Biochemist: What surface does the binder cover on this target, a bacterial thioesterase?

Structural biologist: It covers an exposed strand near the start of the chain, along with parts of a neighbouring strand and helix. The structures and binding effects here all come from computer models, and none is measured.

Biochemist: The target sequence is: MEIRPGATAEVALTVTPDRTADVLGNRGVTVLATPFLVGLLEQAAGALIHPHLPPGASTVGTMVEMRHLAPTPVGMTVRARATLLETDGRRYLFAVEAWDEREKVAEGRHERFVIPSLAKFLERATQKIGAAAPPHPPPVRPGPAPREAH

The starting minibinder is: SDKIKAEFEVKDGKLIVEIEKDGKVLRREFDVKKVEEIIVANYENGKAMVKLKMNGKWYELFINENGELEMKEI

Predicted starting complex, target first:
């Protein structure tokens, strides 16, 4: 069954010390790190789509556009919402938002694409492990033919 | 109507889930520290999904045939 624009999903996380910017190398910044908030927004979008996928399919994120509007300290819970804006059955575009217990902390957009076979997707990705190093690039060729005026 | 809508909030250390069906709102509270993950989805066709992960296991929360909230491992 296809999902339609306007469908929503919400997920939450509680901020723990291992989800702060301090852990990611921003020493002393003991609030929710932006990458984990991005992850929560993606999780909300994925949660909307996954129950409707055929066996063996999955989705992957292809774009995240987000503003992290306010800090959330350890111990608070953050709730993320994805709202489906448009889809053609392969591409899904979402509005994404998040709130902590006091205020809005994120807003943006997120795009996901269906991968019809997760097994084939993983096989292609892991083939890079055995790929030969690229050769030296060829010398830069002299300038291209003049462009036509348009 | 057969429309179901679900939502949750966190307040005072509790995660509170509400599911509305046919104008009736049913609530269930959880210790927020015991809930590892929660997913609530609402669809345009009037269906909703509520899933929680607790103690490493996934559960679905829904309104059963008797009109009561039921939690079942999935």
């Amino acid at each position: 069954m296809e999902i339609r624009p306007g469908a929503t999903a919400e997920v939450a996380l509680t901020v723990t010390p291992d989800r702060t910017a301090d852990v990611l190398g921003n020493r002393g910044v003991t609030v929710l790190a932006t990458p984990f908030l991005v992850g929560l927004l993606e999780q909300a979008a994925g949660a909307l789509i996954h129950p409707h996928l055929p066996p063996g399919a999955s989705t992957v994120g292809t774009m995240v556009e987000m503003r992290h509007l306010a800090p959330t300290p350890v111990g608070m819970t953050v709730r993320a919402r994805a709202t489906l804006l448009e889809t053609d059955g392969r591409r899904y575009l979402f509005a994404v938002e998040a709130w902590d217990e006091r205020e809005k902390v994120a807003e943006g957009r997120h795009e996901r694409f269906v991968i019809p076979s997760l097994a084939k997707f993983l096989e292609r990705a892991t083939q890079k492990i055995g790929a030969a190093a690229p050769p030296h690039p060829p010398p830069v060729r002299p300038g291209p033919a003049p462009r036509e005026a348009h | 109507s057969d429309k179901i809508k679900a939502e949750f909030e966190v307040k005072d250390g509790k995660l509170i889930v509400e599911i509305e069906k046919d104008g009736k709102v049913l609530r269930r509270e959880f210790d927020v520290k015991k809930v590892e993950e929660i997913i609530v989805a609402n669809y345009e066709n009037g269906k909703a999904m509520v899933k929680l992960k607790m103690n490493g296991k996934w559960y679905e929360l829904f309104i059963n045939e008797n009109g009561e909230l039921e939690m079942k491992e999935i």

Tell me whether histidine in place of the binder's Phe8 leaves binding better or worse.

Structural biologist: Worse, by prediction. Phe8, in the binder's first strand, rests against the target's Glu10, Ala12 and Arg79. The variant has no reliable modelled position, but a smaller, more polar ring may cover that patch less well.

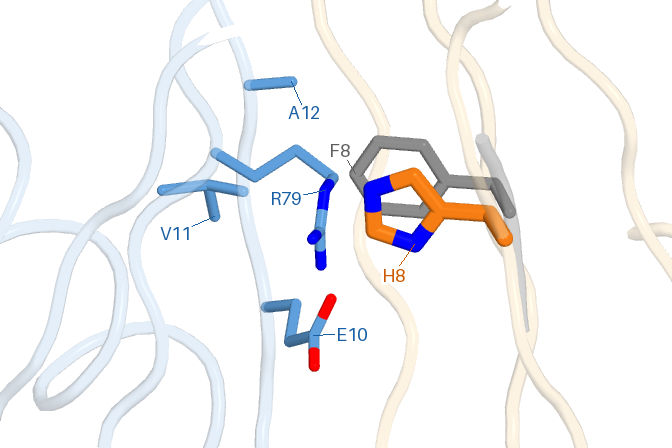
Histidine in place of Phe8 near the target's Glu10, Ala12 and Arg79, with the old side chain gray, the new one orange and target residues blue. These views use one predicted model apiece and draw its polar contacts as dashes; the discussion ignores those that don't recur across predictions.

Biochemist: How does proline in place of the binder's Asn42 change affinity?

Structural biologist: The models lower it sharply. Asn42, in the fourth strand, makes a backbone hydrogen bond with the target's Thr8. The variant cannot be placed with confidence; proline lacks an amide hydrogen and probably disrupts the strand pairing.

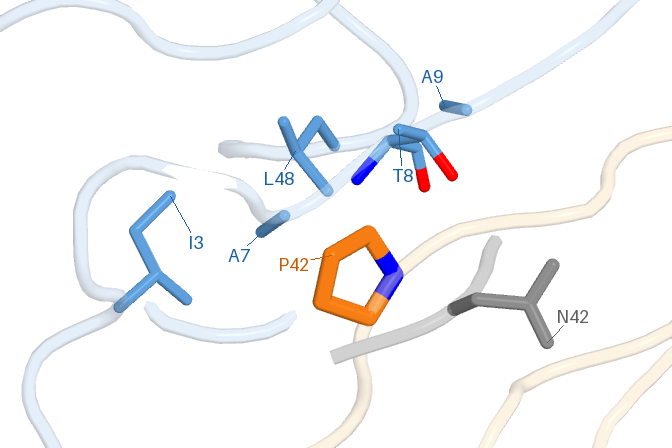
Proline in place of Asn42, laid onto the earlier design's pose near the target's Ala7, Thr8 and Ala9.

Biochemist: Does arginine in place of the binder's Tyr43 damage the interface?

Structural biologist: Yes, predicted binding suffers badly. Tyr43, also in the fourth strand, nestles among the target's Ile3, Leu48 and His52 and hydrogen-bonds to the Leu48 backbone. Arginine's contacts are uncertain, but a flexible, charged chain seems ill suited to this largely nonpolar pocket.

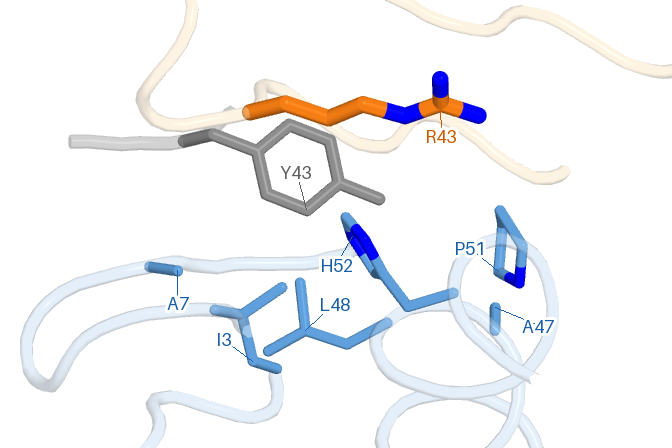
Arginine in place of Tyr43, with the target's Ile3, Leu48 and His52.

Biochemist: Does binding survive aspartate in place of that same Tyr43 intact?

Structural biologist: No, it is expected to weaken, though less than with arginine. Again no dependable pose emerges. Since both charges lose, I suspect the missing ring matters.

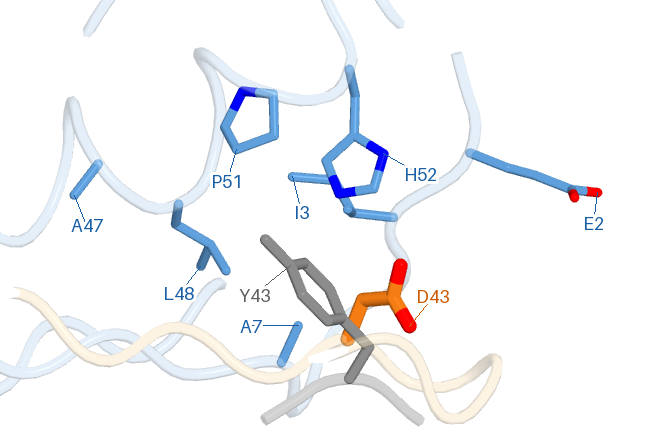
Aspartate in place of Tyr43, with the target's Ile3, Leu48 and His52.

Biochemist: Judge isoleucine in place of the binder's Val40: does binding drop?

Structural biologist: Yes, it drops in the models. Val40 pairs its backbone with the target's Glu10, which isoleucine could also do. The variant's placement is unresolved, and the contacts don't explain the loss.

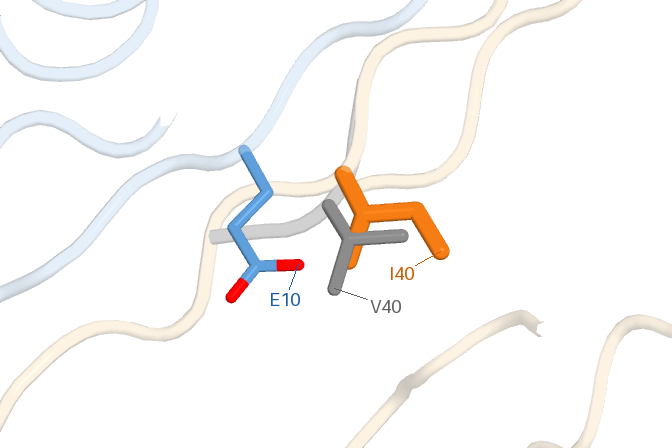
Isoleucine in place of Val40, beside the target's Glu10.

Biochemist: Is tyrosine in place of the binder's Ala41 better or worse than the running best?

Structural biologist: Much worse, as computed. Ala41 sits against the target's Ala9 in the middle of the paired strands. There is no trustworthy pose for tyrosine, but its ring plausibly needs more room than this spot offers.

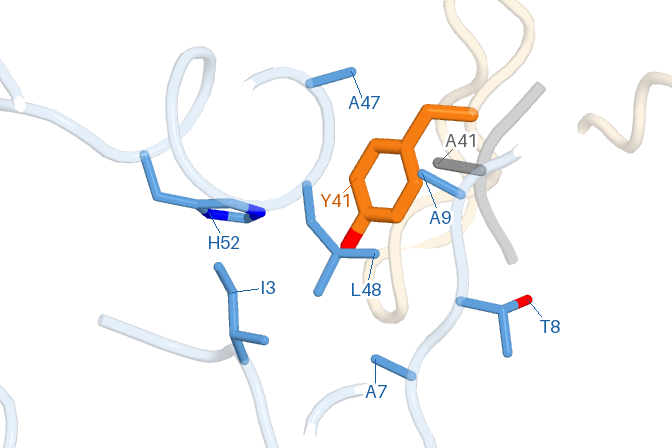
Tyrosine in place of Ala41, with the target's Ala9, Ala47 and Leu48.

Biochemist: How do two binder substitutions together, glutamine in place of Glu37 and lysine in place of Val40, change affinity?

Structural biologist: They probably leave it about unchanged. Gln37 keeps the hydrogen bond to the target's Gln43 and adds contact with Val11. Lys40 keeps the backbone pairing and forms a salt bridge with the target's Glu10, but approaches the like charge of Arg79.

Elsewhere, the binder's Glu7 gains a salt bridge to that arginine, and its Ile38 pairs with the target's Ala12. However, the binder's Ile39 loses the target's Ala47, and Tyr43 loses Ile3 and its bond to Leu48. Gains and losses may cancel, and neither substitution is carried forward.

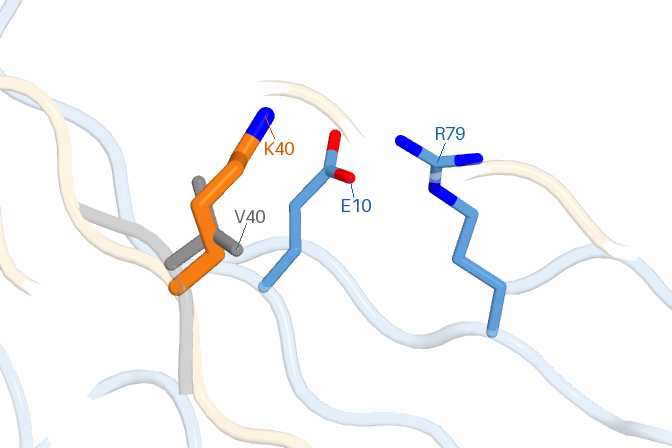
Lysine in place of Val40, with the target's Glu10 and Arg79.

Biochemist: Would serine in place of the binder's Asn42 harm the interface?

Structural biologist: Yes, binding likely suffers. Unlike proline, serine could keep the backbone bond to the target's Thr8, yet the models settle on no clear arrangement. That bond alone doesn't account for the result.

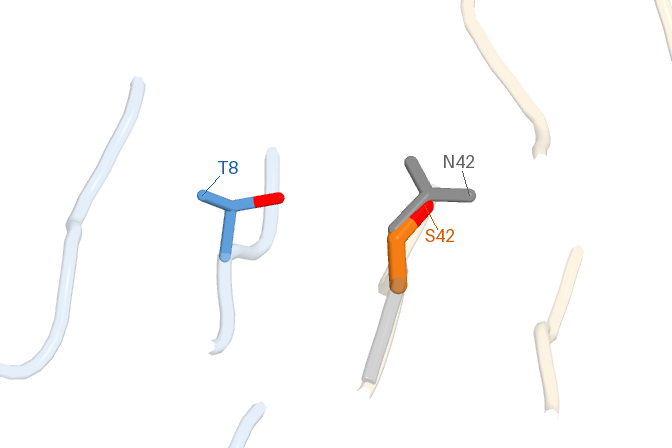
Serine in place of Asn42, beside the target's Thr8.

Biochemist: Does binding stay intact with glutamine in place of Asn42?

Structural biologist: No, it is predicted to weaken, and the pose is again doubtful. Glutamine carries the same amide one carbon farther out, so asparagine's particular length and shape may matter opposite the target's Thr8.

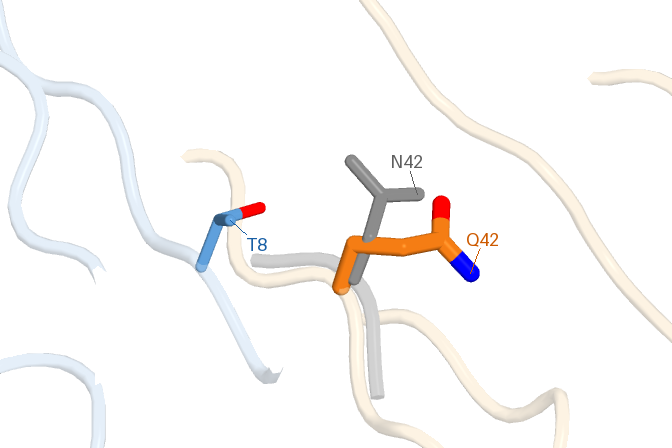
Glutamine in place of Asn42, beside the target's Thr8.

Biochemist: Judge tyrosine in place of the binder's Phe8: does binding fall?

Structural biologist: Yes, the computed binding falls. Only a hydroxyl is added, yet the fit against the target's Glu10, Ala12 and Arg79 becomes uncertain. Together with histidine, this suggests the patch prefers a wholly nonpolar ring.

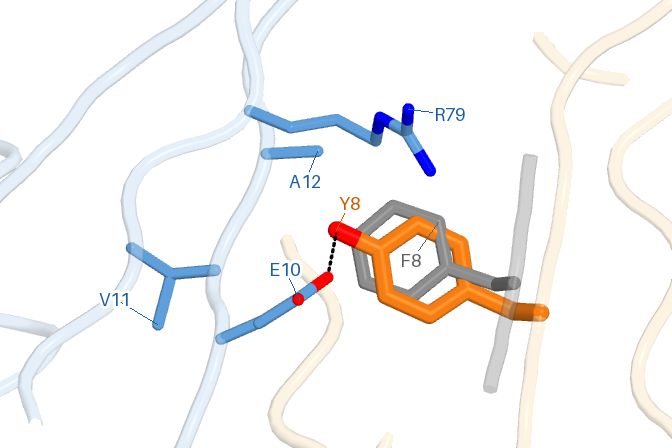
Tyrosine in place of Phe8, with the target's Glu10, Ala12 and Arg79.

Biochemist: Tell me whether tyrosine in place of the binder's Val32 makes binding better or worse.

Structural biologist: Far better, by prediction, and this becomes the running best. Val32, in a loop, only grazes the target's Thr14 and Thr77. Tyrosine also reaches Ala12 and Leu13. The ring may cover more of the interface's edge, though such light contacts hardly explain so large a gain.

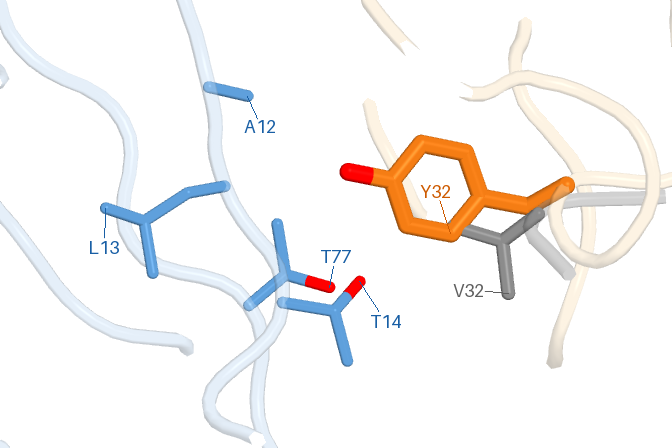
Tyrosine in place of Val32, with the target's Ala12, Leu13, Thr14 and Thr77.

Biochemist: How does tryptophan in place of the binder's Tyr43 affect affinity?

Structural biologist: It probably raises it, so Trp43 joins Tyr32 in the running best. Just before this step, Tyr43 contacts the target's Ile3, Leu48 and His52, with hydrogen bonds to His52 and the Leu48 backbone. Tryptophan keeps all of that and adds Pro51, so the larger ring seems to fill the pocket better.

Around it, the binder's Tyr32 gains a hydrogen bond to the target's Thr77, Glu37 meets Val11, and Ile38 pairs with Ala12. Meanwhile the binder's Phe8, Val10 and Ile39 draw back from Val11, Thr77 and Ala47, respectively.

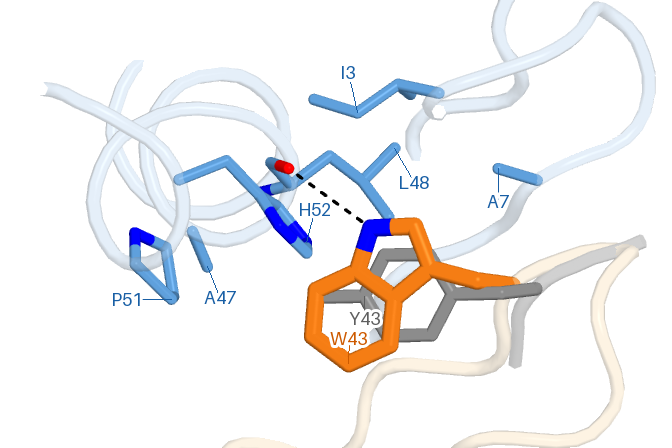
Tryptophan in place of Tyr43, with the target's Ile3, Leu48, Pro51 and His52.

Biochemist: Can you say whether leucine in place of the binder's Met49 damages the interface?

Structural biologist: Yes, modelled binding suffers severely. Met49, in the fifth strand, brushes the target's Ala47 and Pro51, while leucine brushes only Pro51. The binder's Glu37 also loses the target's Val11. A branched chain might fit less well, but these small changes leave the size of the loss unexplained.

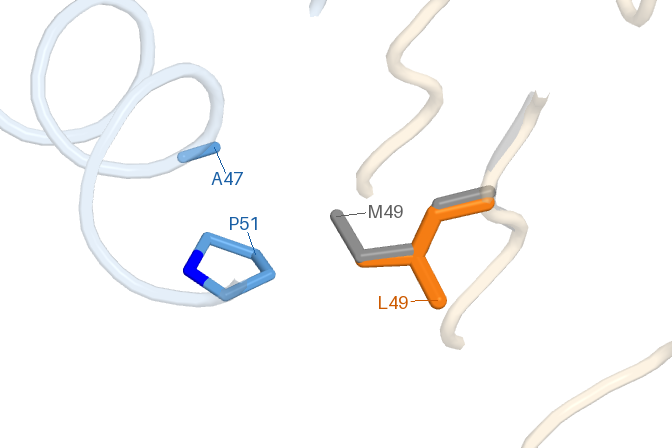
Leucine in place of Met49, with the target's Ala47 and Pro51.

Biochemist: Does binding survive threonine in place of the binder's Trp43?

Structural biologist: It is expected to weaken greatly. Threonine gives up tryptophan's contacts with the target's Ile3, Leu48, Pro51 and His52, hydrogen bonds included, and merely skims Ala7. The binder's Phe8 also loses a hydrogen bond to the target's Arg79. Gains elsewhere, such as the binder's Ile39 meeting the target's Ala47, apparently cannot make up for a vacated pocket.

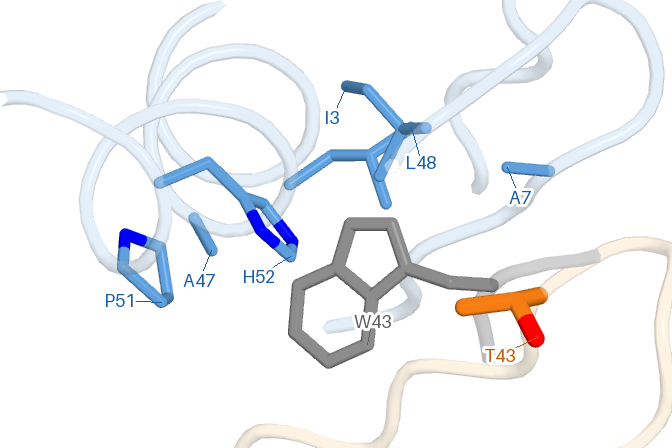
Threonine in place of Trp43, with the target's Ala7, Leu48, Pro51 and His52.

Biochemist: Judge tyrosine in place of the binder's Val10 together with methionine in place of its Glu37: does binding drop?

Structural biologist: No, it climbs in the models, and both enter the running best. In the first strand, Val10 hardly reaches the target's Thr77, whereas tyrosine lies against Thr77 and Ala12. Met37 stays against the target's Val11 and trades glutamate's hydrogen bond to Gln43 for nonpolar contact. The binder's Tyr32 loses its bond to Thr77. Broader packing may outweigh the lost bonds, but neither substitution can be credited alone.

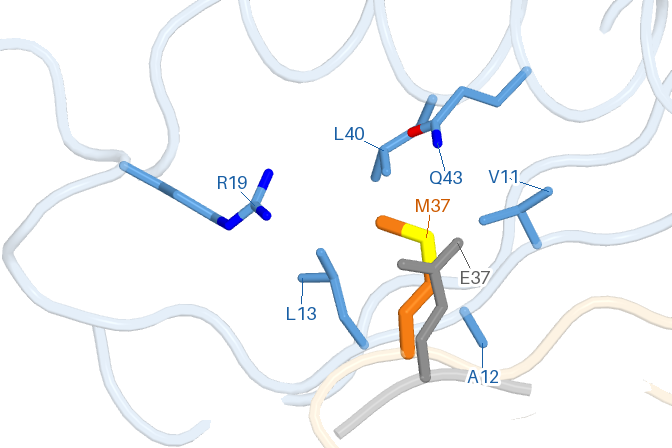
Methionine in place of Glu37, with the target's Val11, Leu40 and Gln43.

Biochemist: Does glutamate in place of the binder's Asn45 leave binding better or worse than the running best?

Structural biologist: Neither; predicted binding looks about equal, and Asn45 stays. This loop residue has no lasting contact with the target. Glutamate just reaches the target's Glu2 and His52, while the binder's Trp43 loses its hydrogen bond to His52. The position seems peripheral.

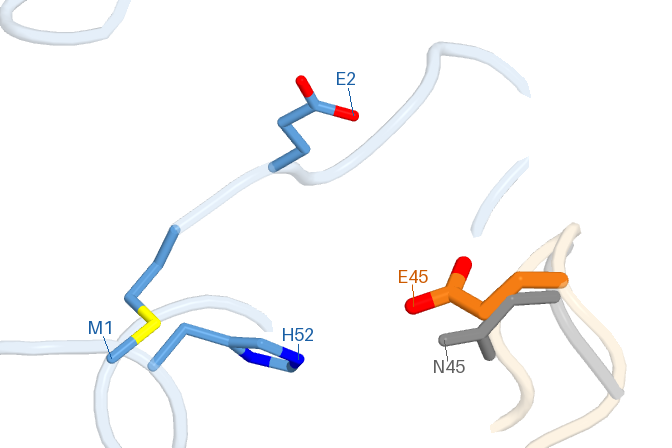
Glutamate in place of Asn45, with the target's Met1, Glu2 and His52.

Biochemist: How do valine in place of the binder's Ile38 and proline in place of its Glu44 change affinity?

Structural biologist: They probably leave it much the same, so neither is kept. Val38 preserves isoleucine's backbone bond and contact with the target's Ala12. In the loop, Pro44 exchanges glutamate's contact with the target's Arg4 for Gly6 and Ala7, and the binder's Trp43 slips away from Ile3. Proline may be tolerated here because it lies beyond the paired strand.

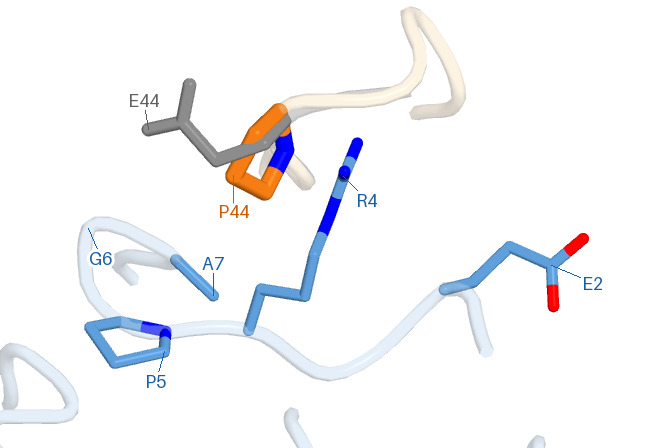
Proline in place of Glu44, with the target's Arg4, Gly6 and Ala7.

Biochemist: Which design is best overall?

Structural biologist: The one carrying Tyr10, Tyr32, Met37 and Trp43. It is predicted to bind far better than the start, with a confidently modelled interface.

Its sequence is: SDKIKAEFEYKDGKLIVEIEKDGKVLRREFDYKKVEMIIVANWENGKAMVKLKMNGKWYELFINENGELEMKEI

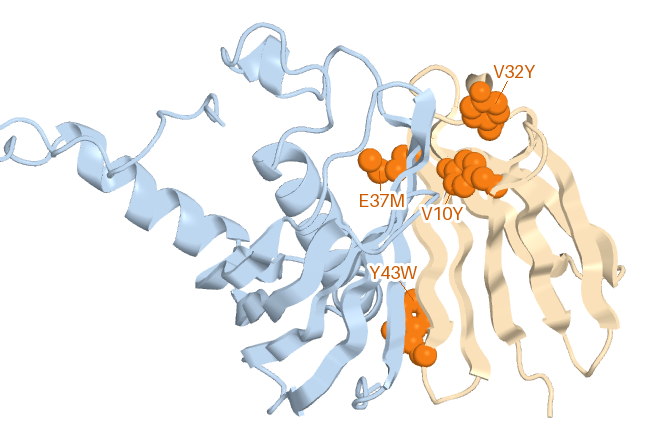
The final complex, with the target pale blue, the binder pale orange and side chains that differ from the start as orange spheres.

Biochemist: So what does this target want from a binder?

Structural biologist: The predictions favor a strand whose backbone pairs with the target's Ala12, Glu10 and Thr8, through the binder's Ile38, Val40 and Asn42. Along it, they favor nonpolar Ile39 against the target's Val11 and small Ala41 against Ala9. Binder position 43 does best with a large aromatic that can hydrogen-bond, tryptophan above tyrosine, in the pocket formed by the target's Ile3, Leu48, Pro51 and His52.

At the other end, they favor the binder's Phe8 against the target's Glu10, Ala12 and Arg79, Tyr32 at the rim, and Tyr10 and Met37 as a pair. They disfavor charged or small residues at binder position 43, bulk at 41, more polar rings at 8, isoleucine at 40, leucine at 49, and serine, glutamine or especially proline at 42.